# An antibody against a histidine kinase helical surface

Our target was a signal transduction protein from Acidobacteriaceae that contains a histidine kinase dimerisation/phosphoacceptor domain, and the sequence used may be just one domain of it. The site was a helical surface mixing hydrophobic, polar and charged side chains.

Target sequence: MRENTPSSTSLSAIPSEHAQQIRHLAHDLSNALEVILQTSYLLGTQPLDENGRQWHEMLDKGVQQAAGINQQLREYLRRHC

Starting antibody Fv: VH: QVQLQQPGAELVMPGASVKLSCKASGYSVTLYSIHWVKQRPGEGLEWIGEIDMDKGNTNDNQKFKGKATLTVDKSSSTAYMQLSSLTSEDSAVYYCARRLGKLSDDGALLYWGQGTSVTVSS VL: DIQMTQSPSSLSASLGGKVTITCKASQDVEFQLAWYQHKPGKGPRLLIHYADILQPGIPSRFSGSGSGRDYSFSISNLEPVDIATYYCLQSFSGYTFGAGTKLELK

Folding the sequences together gives this model.
Amino acid sequence: MRENTPSSTSLSAIPSEHAQQIRHLAHDLSNALEVILQTSYLLGTQPLDENGRQWHEMLDKGVQQAAGINQQLREYLRRHC
Amino acid sequence: QVQLQQPGAELVMPGASVKLSCKASGYSVTLYSIHWVKQRPGEGLEWIGEIDMDKGNTNDNQKFKGKATLTVDKSSSTAYMQLSSLTSEDSAVYYCARRLGKLSDDGALLYWGQGTSVTVSS
Amino acid sequence: DIQMTQSPSSLSASLGGKVTITCKASQDVEFQLAWYQHKPGKGPRLLIHYADILQPGIPSRFSGSGSGRDYSFSISNLEPVDIATYYCLQSFSGYTFGAGTKLELK
Repeated sequence: MRENTPSSTSLSAIPSEHAQQIRHLAHDLSNALEVILQTSYLLGTQPLDENGRQWHEMLDKGVQQAAGINQQLREYLRRHC
Repeated sequence: QVQLQQPGAELVMPGASVKLSCKASGYSVTLYSIHWVKQRPGEGLEWIGEIDMDKGNTNDNQKFKGKATLTVDKSSSTAYMQLSSLTSEDSAVYYCARRLGKLSDDGALLYWGQGTSVTVSS
Repeated sequence: DIQMTQSPSSLSASLGGKVTITCKASQDVEFQLAWYQHKPGKGPRLLIHYADILQPGIPSRFSGSGSGRDYSFSISNLEPVDIATYYCLQSFSGYTFGAGTKLELK
């Protein structure tokens, strides 16, 4: 484990090369969630029994929650760069 | 495959109106907005606005207020832009476009129609 | 409203050379900047998005960089097919294109 603890003087600042890597990972995660969102939408247009409709609802809520958490990550990054 | 289908050309008279269409297919159309972009020879590209393909809400460039009106026919997956009171300044190619995705802060327009060439003749 | 200042307006360069185009925003656009190639008779083609991400299918001789208000786009190892007009686009608040840069070969 690399022990690179930010100093108290960098409390609000993530080093730029790390910020760039995290920004790109968050962007990649958005792309993956985009595929899940579109696939979930298409699944919901198919005939589904009651279990299928419940699982589709859970999937849709899950992808929305993940997207919201990823947006919070991007906002956190913006505040600390 | 994402497709945005536009007619190739419109020849119109000064003072008239024209309604340009953009038919979207190959994706979950109601999840995304359609954007409109003007390209006048020698003047580059200008963003006109965007319309939510589900609810019809718009985000419009103030420069085109009163000139361009965006609407949608949800049942046919078709966005429309009406240009009113046409002058020679409106002769241009008009593109519709869609964002790369909606779940990120990357607003890049990745998918484009072929463009409609509007010629305002005397 | 965010204004985009793109420089230069035109460029002349040799085959195999390198060119750099810049865009300066009137305010921080938080990496929400894309670069497009536009050729007559064709729709705009996305090259770079999110300041520095190369769109799949675009050759690696195209690159982007920048942050805040200041962004750069470069083409190395220039080829005849690169003759086009290039535009930046900010999407942080509304959408604003740069005025464009015409690239010609010497």

Residues are numbered sequentially along each chain, not by an antibody scheme. Every structure, and every verdict on whether binding rose, fell or held steady, came from computation rather than measurement.

Let us walk across the starting model. Heavy-chain CDR-H1 lay against target Glu34, Leu37, Gln38 and Tyr41, while CDR-H3 reached target His27, Leu33, Glu34, Leu37, Ala67 and Arg74. The light chain met target Gln20, Arg23, His24, His27 and Arg78. Each mutant was made from the best design so far and compared with it.

## The heavy-chain loops and the light-chain flank

We begin with alanine in place of heavy-chain Ser104, in CDR-H3, and glutamate in place of light-chain Asp52, in CDR-L2. The predicted effect was negative. Position 104 only grazed the target either way. The aspartate had hydrogen-bonded to target Gln20 and His24, whereas the longer glutamate formed a salt bridge with target Arg23, and heavy-chain Asp106 lost its hydrogen bond to target His27. Keeping the charge had not kept the partners.

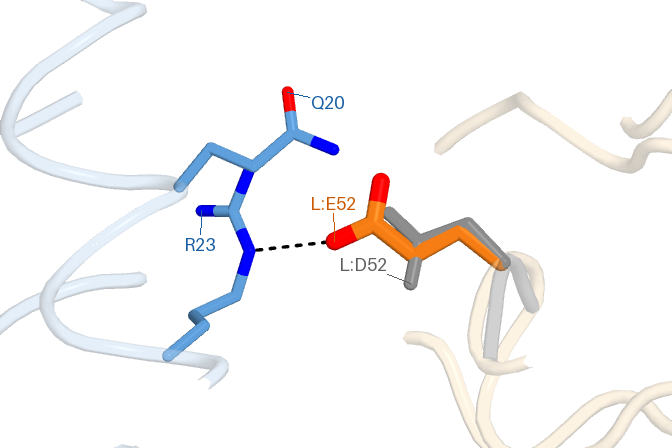
Glutamate (orange) in place of light-chain Asp52 (gray), with target Gln20 and Arg23 (blue) and the old binder laid onto the new pose. In every panel, a dashed line is a polar contact in that particular model; the text follows the consensus of the predictions, so the two can differ.

Next came arginine in place of heavy-chain Ser28, in CDR-H1, and histidine in place of light-chain Phe31, in CDR-L1. This mutant was expected to be a weaker binder. Arginine kept the contact with target Tyr41 and added a salt bridge to target Asp60, but histidine gave up the phenylalanine's packing against target Arg23. The antibody shifted and, despite new bonds elsewhere, lost its CDR-H1 hydrogen bond to target Tyr41.

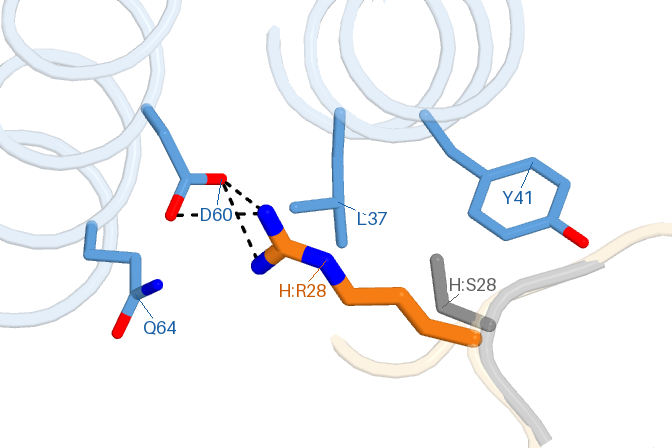
Arginine in place of heavy-chain Ser28, with target Leu37, Tyr41, Asp60 and Gln64, old binder overlaid on the new pose.

Leucine in place of heavy-chain Ser28, with alanine in place of heavy-chain Arg99 in CDR-H3, was computed to be unfavorable. Leucine still rested against target Tyr41, but heavy-chain Thr30 and Leu31 lost their contacts with that ring. Position 99 made no lasting target contact before or after, so any effect there was presumably indirect.

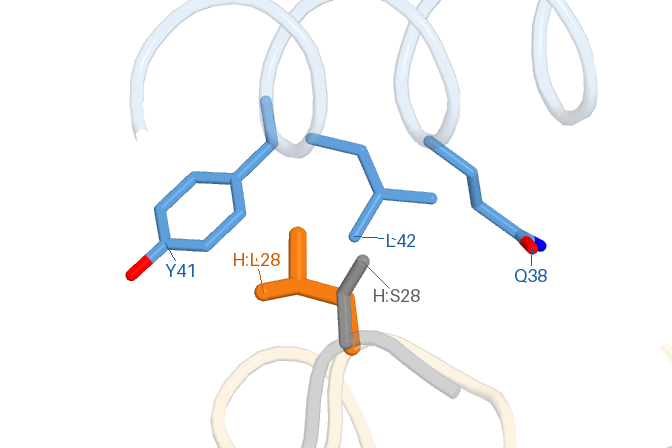
Leucine in place of heavy-chain Ser28, beside target Gln38, Tyr41 and Leu42.

With proline in place of heavy-chain Leu103, in CDR-H3, and alanine in place of light-chain Ile53, in CDR-L2, the predicted effect was strongly negative. The leucine had nestled among target Leu33, Leu37 and Ala67, its backbone hydrogen-bonded to target Glu34, while the isoleucine covered target His24 and His27. The mutant could not be placed reliably, leaving only inference: proline lacks the backbone hydrogen for that bond, and alanine offers little surface.

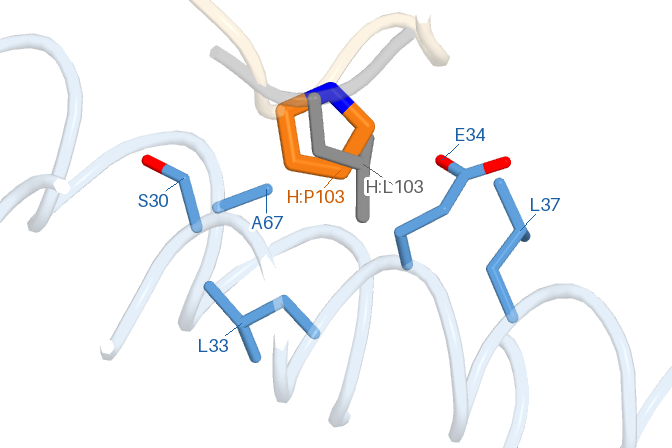
Proline in place of heavy-chain Leu103, with target Ser30, Leu33, Glu34, Leu37 and Ala67.

Now take aspartate in place of light-chain Glu30, in CDR-L1, and leucine in place of light-chain Ile53. The predicted effect was positive, and both mutations were carried forward. Aspartate kept the packing and salt bridge with target Arg78, and leucine still lay against target His24 and His27. The fit may have improved, but the unchanged contacts did not explain the gain.

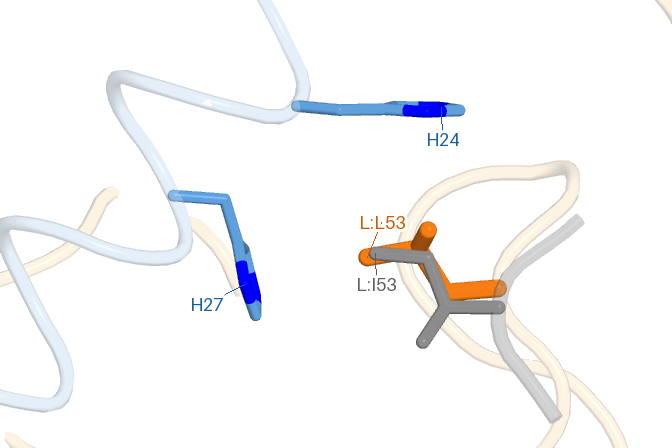
Leucine in place of light-chain Ile53, beside target His24 and His27.

## CDR-H1 and the surface around target Tyr41

Arginine in place of heavy-chain Tyr32, in CDR-H1, and glutamine in place of light-chain His49, in the framework, were computed to be unfavorable together. The tyrosine had both packed against and hydrogen-bonded to target Glu34 and Gln38. Arginine found no stable partner, even with a glutamate on offer, and position 49 still only brushed target His27. The antibody moved, and CDR-H1 lost contacts with target Leu37 and Tyr41.

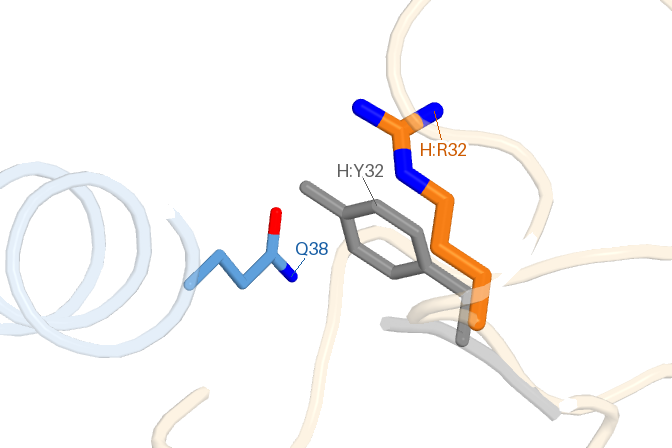
Arginine in place of heavy-chain Tyr32, with target Gln38, old binder overlaid on the new pose.

Then came prolines in place of heavy-chain Ser28 and Thr30. This mutant was expected to be a much stronger binder and became the best design so far. Where serine had met only target Tyr41, heavy-chain Pro28 spread across target Gln38, Tyr41 and Leu42. Heavy-chain Pro30 traded the threonine's hydrogen bond to that tyrosine for packing. Proline rings sit well against aromatic rings and restrain a loop, and either property may have helped, though neither mutation was tested alone.

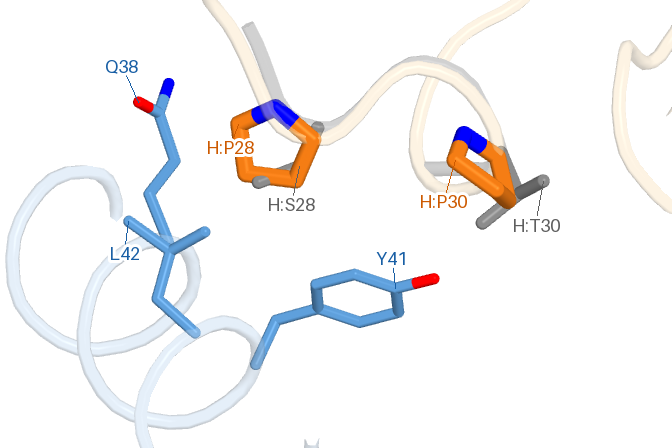
Prolines in place of heavy-chain Ser28 and Thr30, beside target Gln38, Tyr41 and Leu42.

For tyrosine in place of heavy-chain Pro28 and glutamine in place of heavy-chain Asp105, in CDR-H3, the predicted effect was sharply negative. Tyrosine made a backbone hydrogen bond to target Gln38 but packed only against target Tyr41, which heavy-chain Pro30 no longer reached. Glutamine exchanged the salt bridge with target Arg74 for a hydrogen bond to target Gln71. Both lost packing and lost charge pairing may have counted.

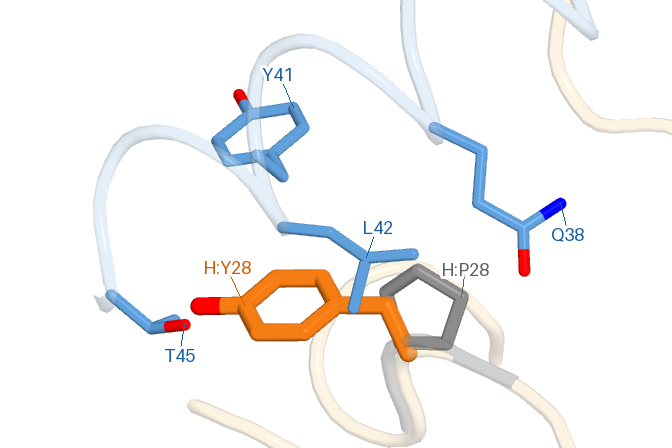
Tyrosine in place of heavy-chain Pro28, with target Gln38, Tyr41, Leu42 and Thr45.

## Target Arg23 and the patch beneath CDR-H3

On the light chain, serine in place of Phe31 and asparagine in place of Asp52 gave a predicted weaker binder. The small serine abandoned target Arg23, and the neutral asparagine bonded to target Gln20 but no longer to target His24. Heavy-chain Asp106 also let go of target His27, which bonded to heavy-chain Asp105 instead.

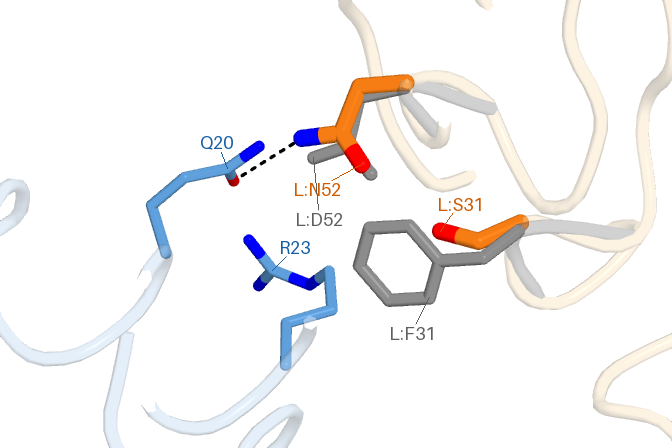
Serine and asparagine in place of light-chain Phe31 and Asp52, with target Gln20 and Arg23, old binder overlaid on the new pose.

Consider isoleucine in place of heavy-chain Leu103 and tryptophan in place of light-chain Phe31. The pair was computed to be unfavorable. Tryptophan preserved the packing with target Arg23, which even gained polar contacts from CDR-L2. Isoleucine kept the backbone bond, but its packing moved off target Glu34 and Ala67 and onto target Ser30. Branching nearer the backbone perhaps suited this patch less well.

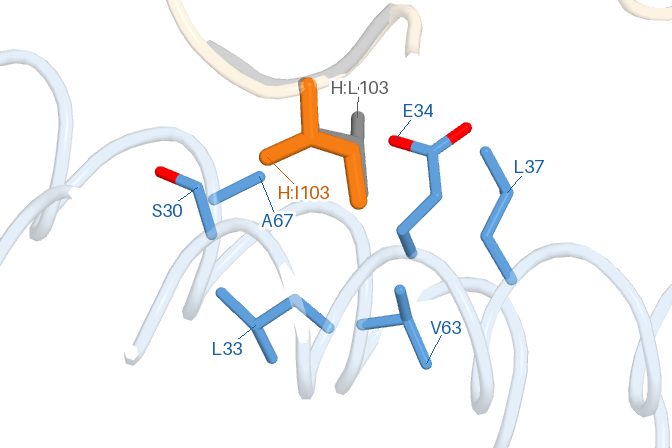
Isoleucine in place of heavy-chain Leu103, among target Ser30, Leu33, Glu34, Leu37, Val63 and Ala67.

Glycine in place of heavy-chain Arg98, in CDR-H3, with aspartate in place of light-chain Phe31, had a strongly negative predicted effect. Aspartate replaced the ring's packing against target Arg23 with a salt bridge. The heavy-chain arginine had merely grazed target Gln38, and glycine made no lasting contact, yet heavy-chain Tyr32 lost target Glu34 and heavy-chain Pro28 lost target Tyr41. That arginine may have been supporting CDR-H1.

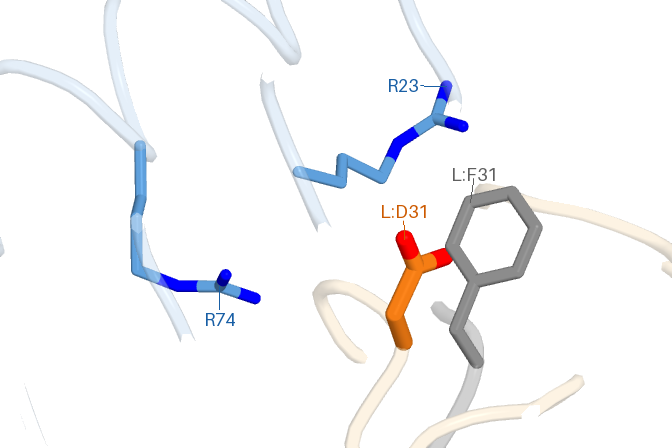
Aspartate in place of light-chain Phe31, with target Arg23 and Arg74.

Within heavy-chain CDR-H3, histidine in place of Lys102 and arginine in place of Leu103 were expected to make a far weaker binder. Histidine reproduced the lysine's backbone bond to target Glu34 and its contact with target Leu37. Arginine surrendered the leucine's packing and backbone bond and only skimmed that glutamate. A charge facing a hydrophobic patch was the likelier culprit.

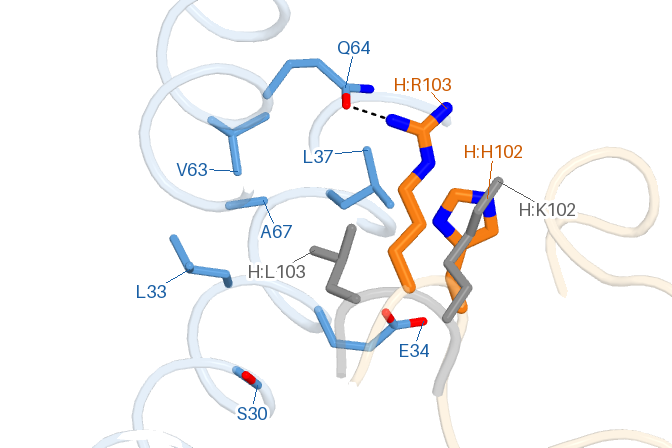
Histidine and arginine in place of heavy-chain Lys102 and Leu103, with target residues including Leu33, Glu34, Leu37 and Ala67.

## The loop bases and the target's polar side chains

Methionine in place of heavy-chain Arg98 and phenylalanine in place of light-chain His49 were computed to be highly unfavorable. Phenylalanine settled against target His27, which the histidine had only brushed, while methionine lacked even the arginine's faint contact. The antibody shifted, and heavy-chain Pro28 left target Gln38, Tyr41 and Leu42 as its loop neighbors moved in. Again, an indirect role for the arginine was plausible but not isolated.

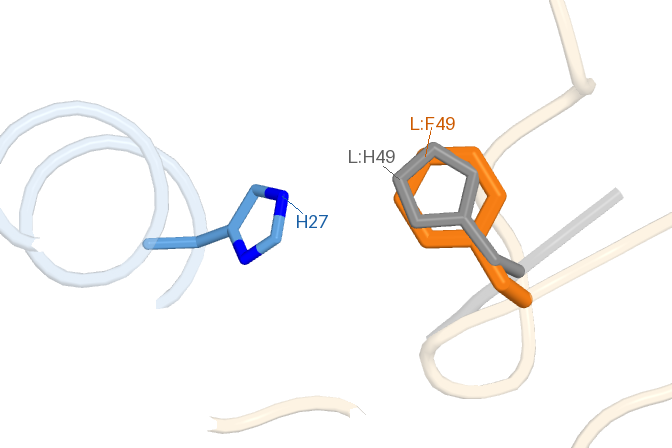
Phenylalanine in place of light-chain His49, beside target His27.

Another mutant put phenylalanine in place of heavy-chain Tyr32 and glutamate back in place of light-chain Asp30. Its predicted effect was negative. Without the hydroxyl, the ring still lay against target Gln38, but its hydrogen bonds and its packing with target Glu34 were gone. Light-chain Glu30 retained the salt bridge to target Arg78. The contacts pointed to the hydroxyl, although the reversion may also have contributed.

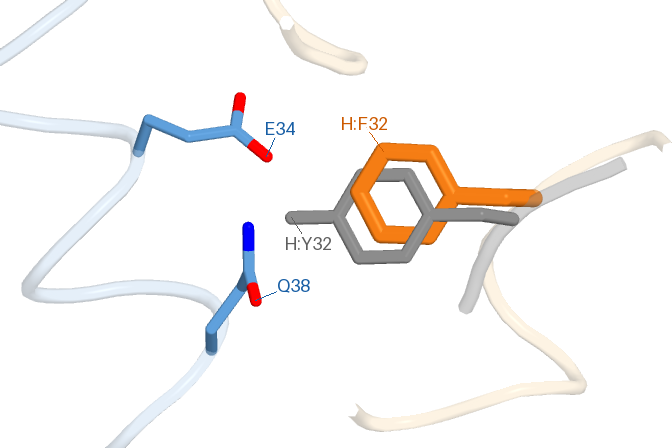
Phenylalanine in place of heavy-chain Tyr32, beside target Glu34 and Gln38.

With tyrosine in place of light-chain Phe31 and tryptophan in place of light-chain Asp52, the antibody was expected to be a weaker binder. The new tyrosine kept the packing and added a hydrogen bond to target Arg23, but light-chain Tyr50 lost its packing there. Tryptophan covered target Gln20 and His24 without the aspartate's hydrogen bonds, suggesting that bulk was a poor substitute for polar pairing.

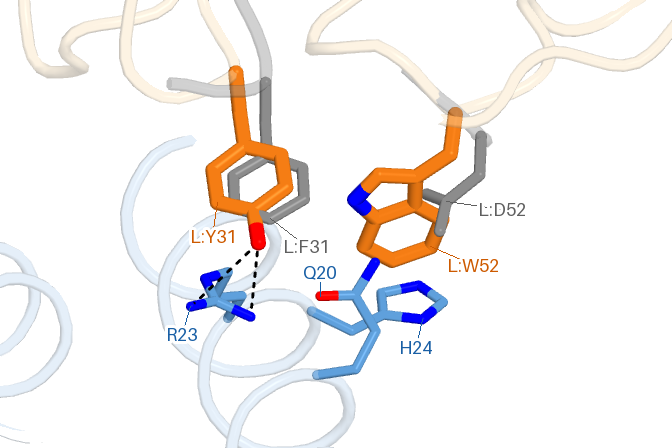
Tyrosine and tryptophan in place of light-chain Phe31 and Asp52, with target Gln20, Arg23 and His24.

## CDR-H3 and target Leu33, Leu37 and Ala67

Threonine in place of heavy-chain Pro28 and lysine in place of heavy-chain Leu103 had a large negative predicted effect. Threonine retained only target Tyr41 among the proline's partners. Lysine left the leucine's hydrophobic patch for target His27, Ser30 and Asn31, hydrogen-bonding to the asparagine and losing the backbone bond to target Glu34. Like arginine before it, it seemed ill suited to that patch.

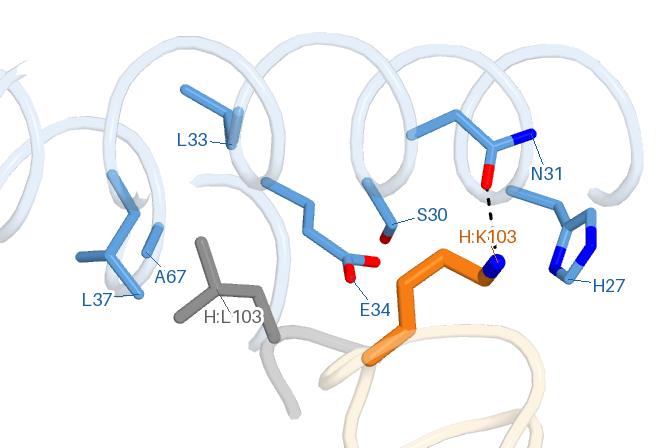
Lysine in place of heavy-chain Leu103, with target residues including His27, Ser30, Asn31, Leu33 and Leu37.

Isoleucine in place of heavy-chain Leu103, now with alanine in place of light-chain Phe31, was computed to be very unfavorable. Isoleucine reached target Ser30 as well as the leucine's hydrophobic partners, with backbone bonds to target Glu34 and Arg74. Alanine scarcely reached target Arg23. Since the same isoleucine had fared less badly alongside tryptophan, the missing aromatic ring probably explained the larger drop.

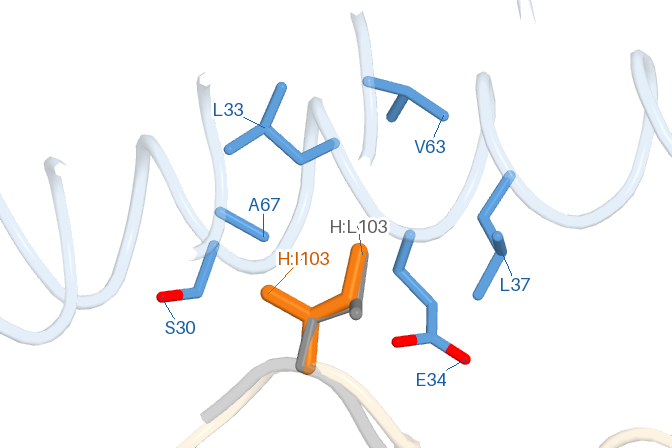
Isoleucine in place of heavy-chain Leu103, with target Ser30, Leu33, Glu34, Leu37, Val63 and Ala67.

## The whole interface

The best design overall carried prolines in place of heavy-chain Ser28 and Thr30, aspartate in place of light-chain Glu30 and leucine in place of light-chain Ile53. It was expected to be a much stronger binder than the start, and its interface was predicted with confidence.

Final design: VH: QVQLQQPGAELVMPGASVKLSCKASGYPVPLYSIHWVKQRPGEGLEWIGEIDMDKGNTNDNQKFKGKATLTVDKSSSTAYMQLSSLTSEDSAVYYCARRLGKLSDDGALLYWGQGTSVTVSS VL: DIQMTQSPSSLSASLGGKVTITCKASQDVDFQLAWYQHKPGKGPRLLIHYADLLQPGIPSRFSGSGSGRDYSFSISNLEPVDIATYYCLQSFSGYTFGAGTKLELK

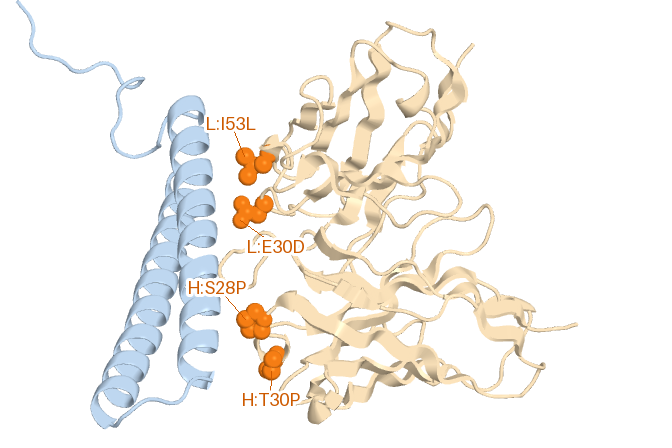
The final complex, with the target pale blue, the binder pale orange and side chains that differ from the start as orange spheres.

So what did this target want? On the heavy chain, the predictions favored prolines at 28 and 30, alongside Leu31, against target Tyr41, and a tyrosine at 32 offering both ring and hydroxyl to target Glu34 and Gln38. They favored heavy-chain Leu103 on target Leu33, Leu37 and Ala67, with the CDR-H3 backbone bonded to target Glu34, and heavy-chain Asp105 and Asp106 facing target Arg74 and His27.

On the light chain, they favored aspartate at 30 for target Arg78, phenylalanine at 31 alongside Tyr50 for target Arg23, aspartate at 52 for target Gln20 and His24, and leucine at 53 across target His24 and His27.

Because mutations came in pairs, these preferences remain inferences. With that caution, the predictions argued against a positive charge or proline at heavy-chain 103, a small side chain at light-chain 31, replacing heavy-chain Arg98, and gaining a salt bridge at the cost of existing packing or hydrogen bonds.